Student: The target is SH3 domain-binding glutamic acid-rich-like protein: MSTIRVYYTSVTGSREVKQRQSEVIKILDVNRMKYELIDVSVSENLLQEMREKAGNPTAIPPQIFNGEDYCGDSKMLYEATENEEVWKFLKMASIEKPAREEIAA

The starting minibinder is: MSKEAKAIIGALIIFLKQALEMPGLNIEDFEFDKEDLEKIAKKYNKMSDKELKKKLEKYKDDKEITEKLIKKTAKSFGVSADYVRKLYLNALN

Tutor: All structures and outcomes here come from computational prediction, not from an assay.

Student: Does the binder variant I14L+F15L enhance binding?

Tutor: No, predicted binding is about the same. L14 packs more closely on target V11, while L15 largely loses target G13, so the effects may cancel. The start remains the reference.

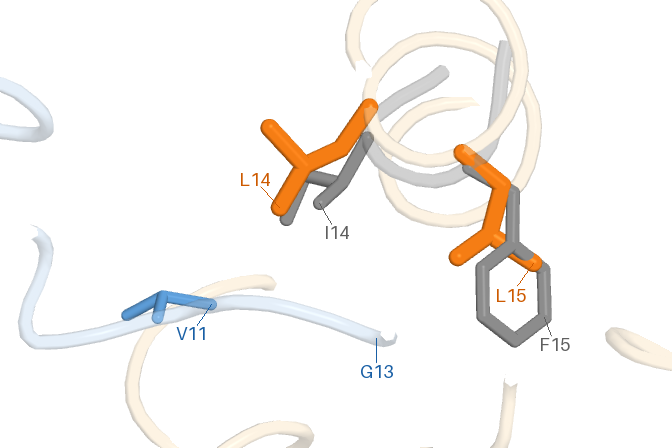
I14L+F15L near target V11 and G13, with old side chains gray, new ones orange and target residues blue. Each close-up shows one of several predicted models, with close polar atoms joined by dashes; only those that persist from model to model count as bonds in the text.

Student: Is D29E+F30Q expected to keep, gain or lose binding?

Tutor: Likely to lose a great deal. In the reference, F30 rests on target G13 and S14, while D29 only grazes the target. The variant has no reliable pose, so blaming the lost ring is an inference.

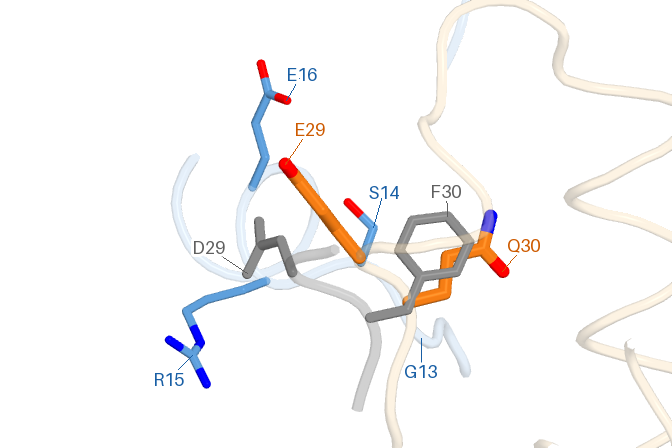
D29E+F30Q beside target G13, S14, R15 and E16.

Student: Does K17R+Q18D+L25S retain less affinity than the reference?

Tutor: No, it is predicted to hold more, and becomes the reference. Where K17 made little contact, R17 hydrogen-bonds to target T9 and the V11 backbone. D18 keeps glutamine's bonds to target T12 and G13 but not V11, and S25 gives up packing on target V17 and I60. Arginine's bonds may outweigh these losses, though no mutation is isolated.

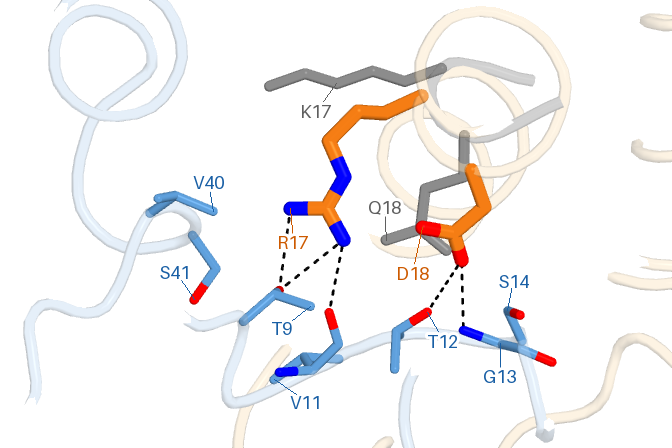
K17R+Q18D with target T9, V11, T12 and G13.

Student: Give me a call on R17H+E31L+D36E: keep, cut, or indifferent?

Tutor: Cut; predicted binding worsens. H17 trades the bonds to target T9 and V11 for one to E44. L31 keeps its backbone bond to target G13 but loses the salt bridge to R15, while E36 still pairs with target K18.

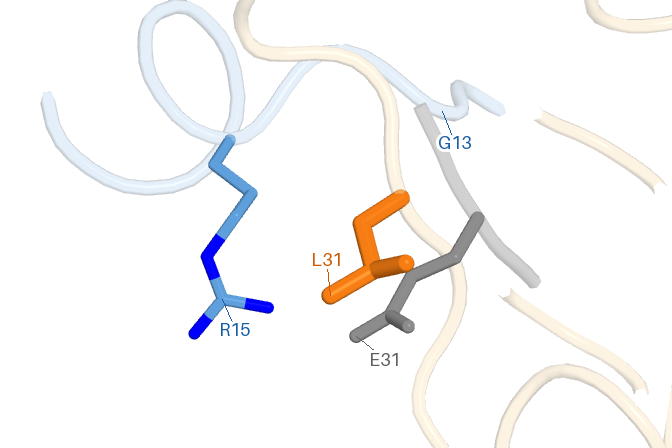
E31L beside target G13 and R15.

Student: I'm deciding whether to order M22W. Does it bind better or worse than the reference?

Tutor: Neither, it's predicted to be about the same, so M22 stays. Tryptophan keeps methionine's packing on target V17, I60 and P61 and adds T9 and T12. There seems to be room for bulk, but no reward.

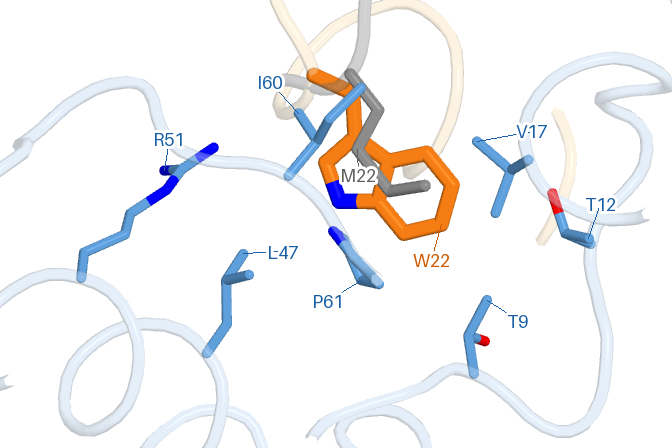
M22W among target T9, T12, V17, I60 and P61.

Student: Sort I14H into one of three bins: stronger binder, weaker binder, or no change.

Tutor: Weaker binder, as modelled. I14 packs against target V11, and the more polar histidine may suit that valine less, though its own contacts are uncertain.

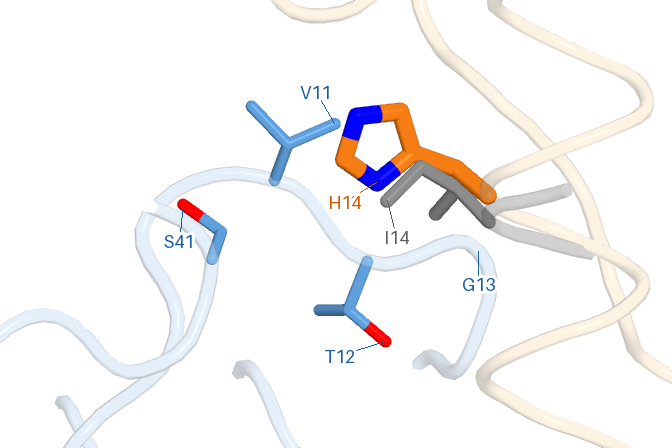
I14H near target V11 and S41.

Student: Does R17K+M22H enhance binding?

Tutor: No, it sharply reduces predicted binding, and no dependable pose emerges. It replaces both the arginine bonding to target T9 and V11 and the methionine covering target V17, I60 and P61. Either change could matter.

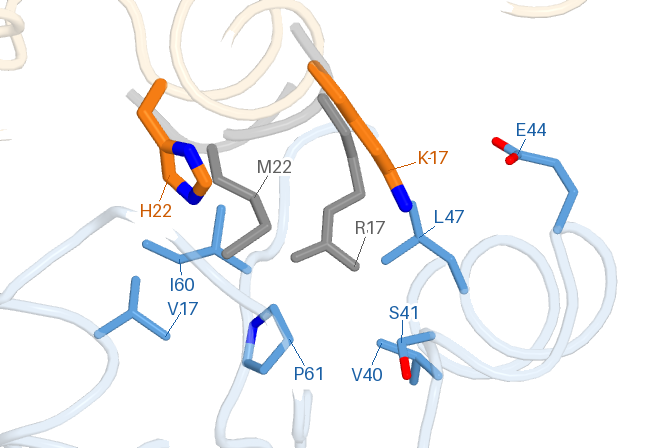
R17K+M22H with target V17, E44, I60 and P61.

Student: Should I expect I14H+R17E+E21W to keep, gain or lose binding?

Tutor: Likely to lose heavily. I14H already hurts alone, and glutamate cannot donate arginine's hydrogen bonds. E21 bonds to target R51 through its backbone, and without a trustworthy pose tryptophan's effect is unclear.

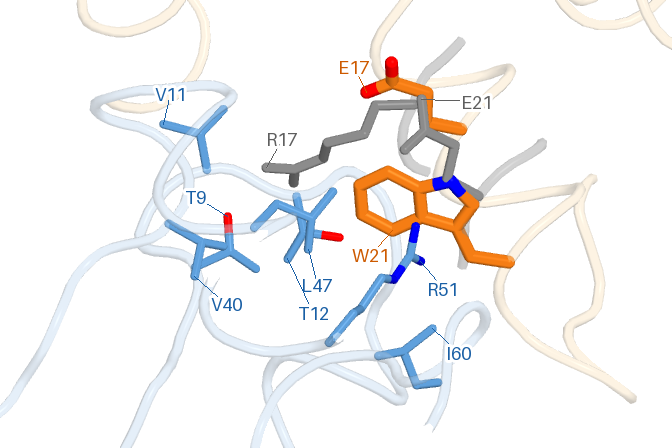
R17E+E21W with target T9, V11 and R51.

Student: Does F30D+I40V retain less affinity than the reference?

Tutor: Yes, it is computed to retain less. D30 still touches target G13 and S14, but with a small charged group in place of a ring, and the shorter V40 scarcely reaches target V11. Reduced nonpolar packing is a plausible cause.

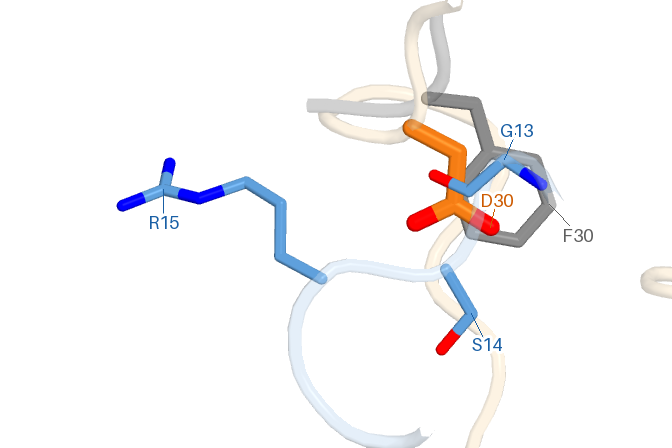
F30D against target G13, S14 and R15.

Student: What about K43R: keep, cut, or indifferent?

Tutor: Keep; predicted binding improves greatly, making this the reference. Lysine bonds only to the backbone of target S41. Arginine retains that bond, packs on S41, hydrogen-bonds to the S10 and S41 side chains and forms a salt bridge with target D39. The charge is unchanged, so its broad head with several donors probably makes the difference.

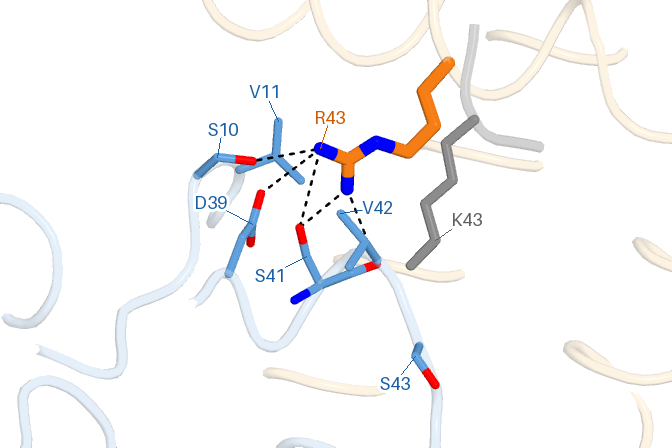
K43R with target S10, D39 and S41.

Student: If I order F32T, should it bind better or worse?

Tutor: Worse; predicted binding drops steeply. F32 lies over target T12 and G13, whereas threonine only brushes K18. Glycine leaves the backbone exposed, which likely suits a flat ring.

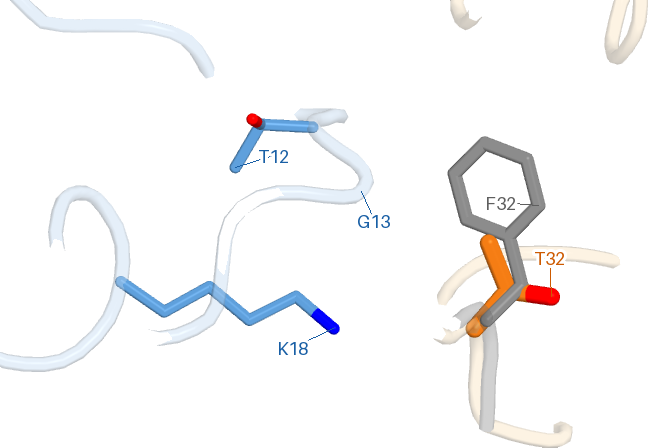
F32T near target T12, G13 and K18.

Student: Which bin takes D18L: stronger, weaker, or no change?

Tutor: Much weaker, by prediction. Leucine touches target T12 and G13 but cannot make aspartate's hydrogen bonds to them, and binder R17 loses its bonds too. D18 may support a shared polar network.

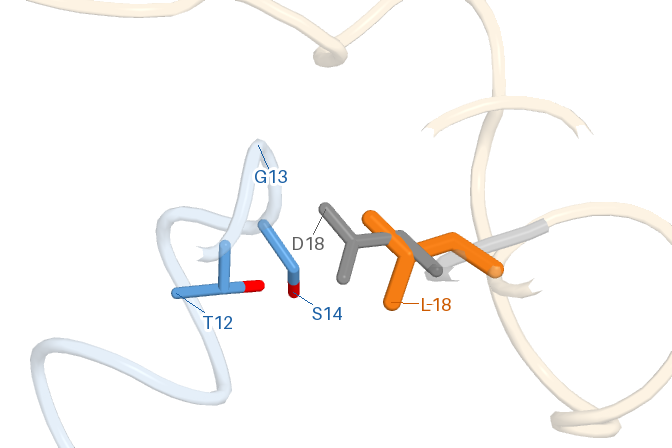
D18L beside target T12, G13 and S14.

Student: Does R17E+R43N enhance binding?

Tutor: No, it greatly reduces modelled binding. E17 loses the hold on target T9 and V11, and N43 merely skims V11, abandoning target S10, D39 and S41. Both arginine networks disappear.

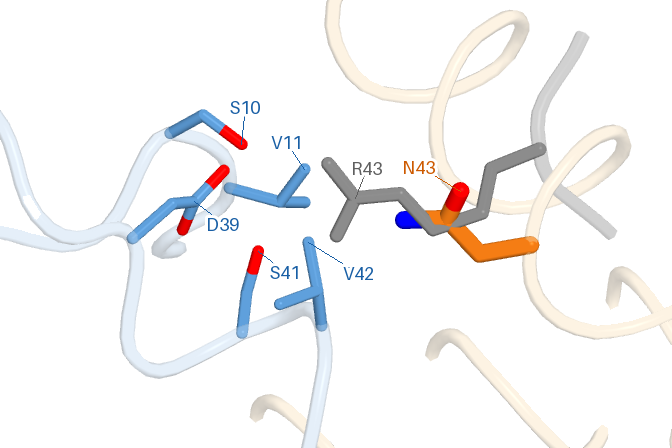
R43N with target S10, V11, D39 and S41.

Student: Is R43E alone expected to keep, gain or lose binding?

Tutor: Likely to lose binding. Arginine's bonds vanish and glutamate finds no lasting contact, perhaps because target D39 repels it.

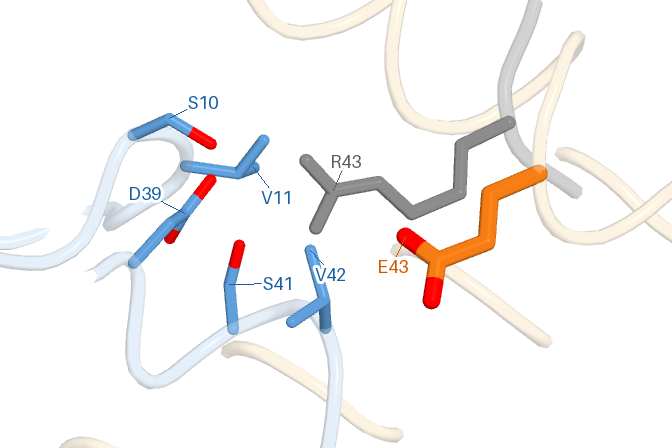
R43E near target S10, D39 and S41.

Student: Does I14Y+K39Q retain less affinity than the reference?

Tutor: No, it is expected to hold more, and is the new reference. Both positions still pack on target V11. Y14 adds packing on target S41 and a bond to its backbone, while Q39 bonds to target S10. Either addition could contribute.

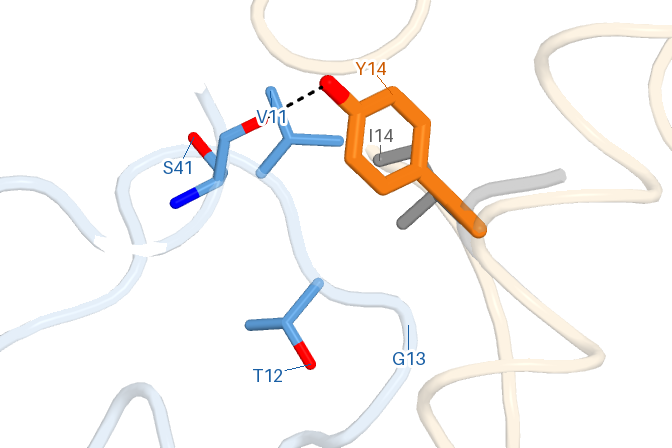
I14Y beside target V11 and S41.

Student: Your call on Y14R+D33Y+R43Y: keep, cut, or indifferent?

Tutor: Cut; predicted binding worsens severely, and the binder cannot be placed reliably. The mutations remove the ring on target V11 and S41, and the charges pairing with target K18 and D39. Losing R43 probably contributes, given R43E.

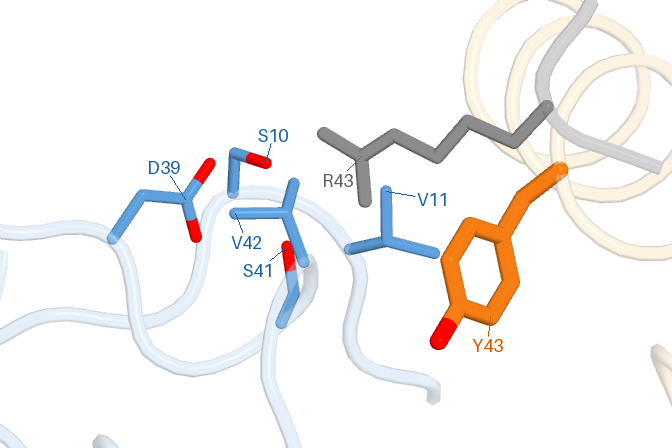
R43Y near target S10, D39 and S41.

Student: Before I order R17V+A19F, does it bind better or worse?

Tutor: Worse; computed binding drops a long way. Valine cannot replace arginine's bonds to target T9 and V11. Binder position 19 has no stable target contact either way, so contacts cannot reveal its share.

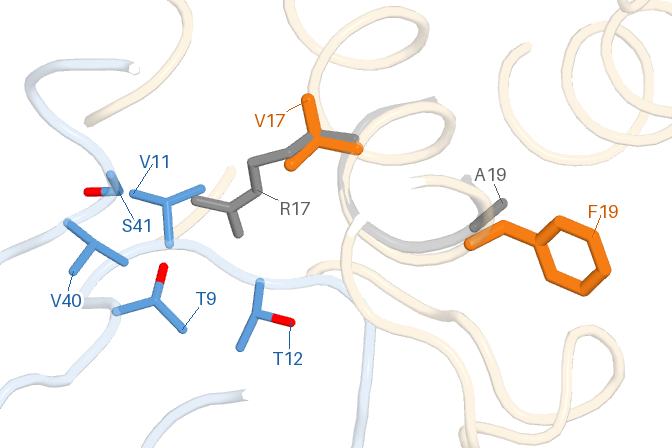
R17V+A19F with target T9, V11 and T12.

Student: How would you sort S25L+D36E: stronger, weaker, or no change?

Tutor: Stronger in the prediction, so it becomes the reference. Where serine only grazed target S14, the restored leucine packs on S14 and V17. The longer E36 keeps aspartate's contacts with target V11 and K18 and adds a bond to the T12 backbone. Their contributions aren't separated.

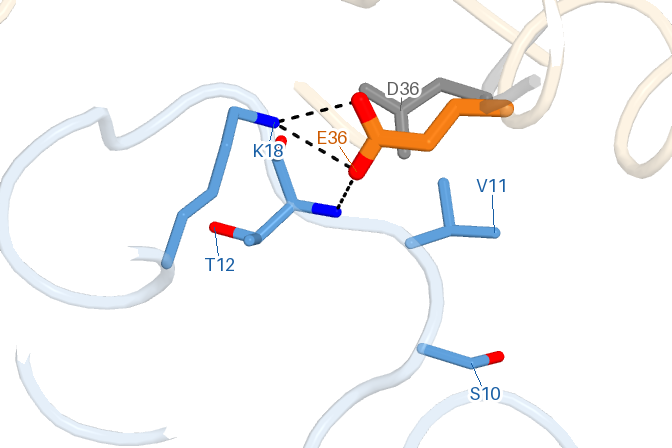
D36E with target V11, T12 and K18.

Student: Does L25I+Q39F enhance binding?

Tutor: No, it strongly reduces predicted binding. I25 still packs on target S14 and V17, and F39 on V11, so their own contacts explain little. However, binder R43 shifts toward target V42 and loses its bonds to the S10, D39 and S41 side chains, suggesting indirect damage.

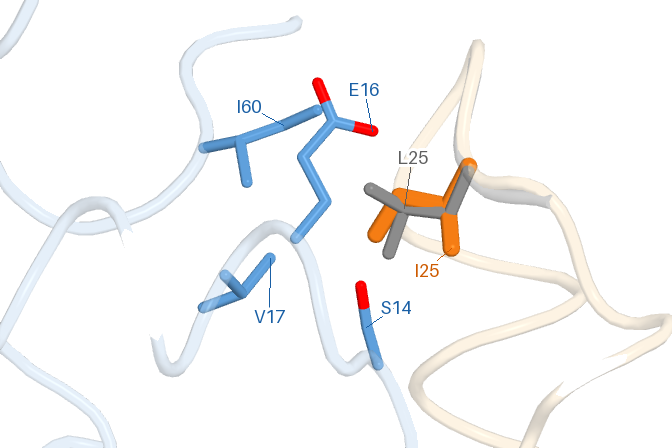
L25I near target S14 and V17.

Student: Which design ranks best overall?

Tutor: The reference after S25L+D36E, which differs from the start by I14Y+K17R+Q18D+D36E+K39Q+K43R. It is predicted to bind far better than the start, with a confidently modelled interface: MSKEAKAIIGALIYFLRDALEMPGLNIEDFEFDKEELEQIAKRYNKMSDKELKKKLEKYKDDKEITEKLIKKTAKSFGVSADYVRKLYLNALN

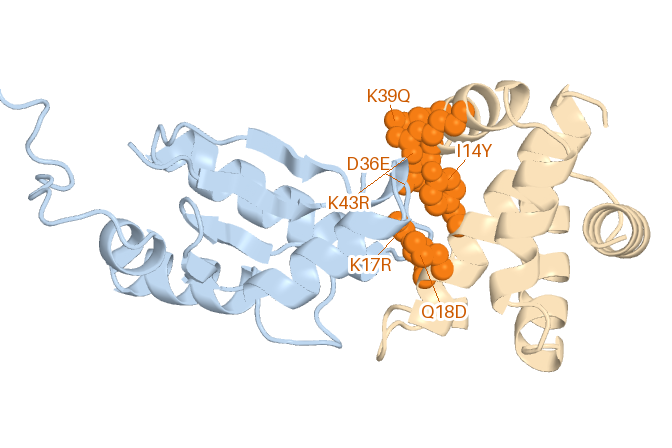
The final complex, with the target pale blue, the binder pale orange and side chains that differ from the start as orange spheres.

Student: What does this target want from a binder?

Tutor: The predictions favor surrounding the target loop from T9 to S14 with hydrogen bonds and close packing. On the binder, the best-isolated evidence supports arginine at 43 for target S10, D39 and S41, a hydrogen-bonding residue such as aspartate at 18 for target T12 and G13, and an aromatic ring at 32 over that same pair.

Combined mutations also point to binder R17 for target T9 and V11, F30 over target G13 and S14, and L25 against target V17, with binder Y14, E36, Q39 and I40 gathered around target V11. Binder position 22 accepts methionine or tryptophan against target I60 and P61.

The predictions argue against replacing either arginine, putting negative charge beside target D39, swapping the polar group at 18 for a nonpolar one, shrinking the rings at 30 and 32, or placing histidine at 14. Even mutations that preserve their own packing can fare poorly when binder R43 is displaced.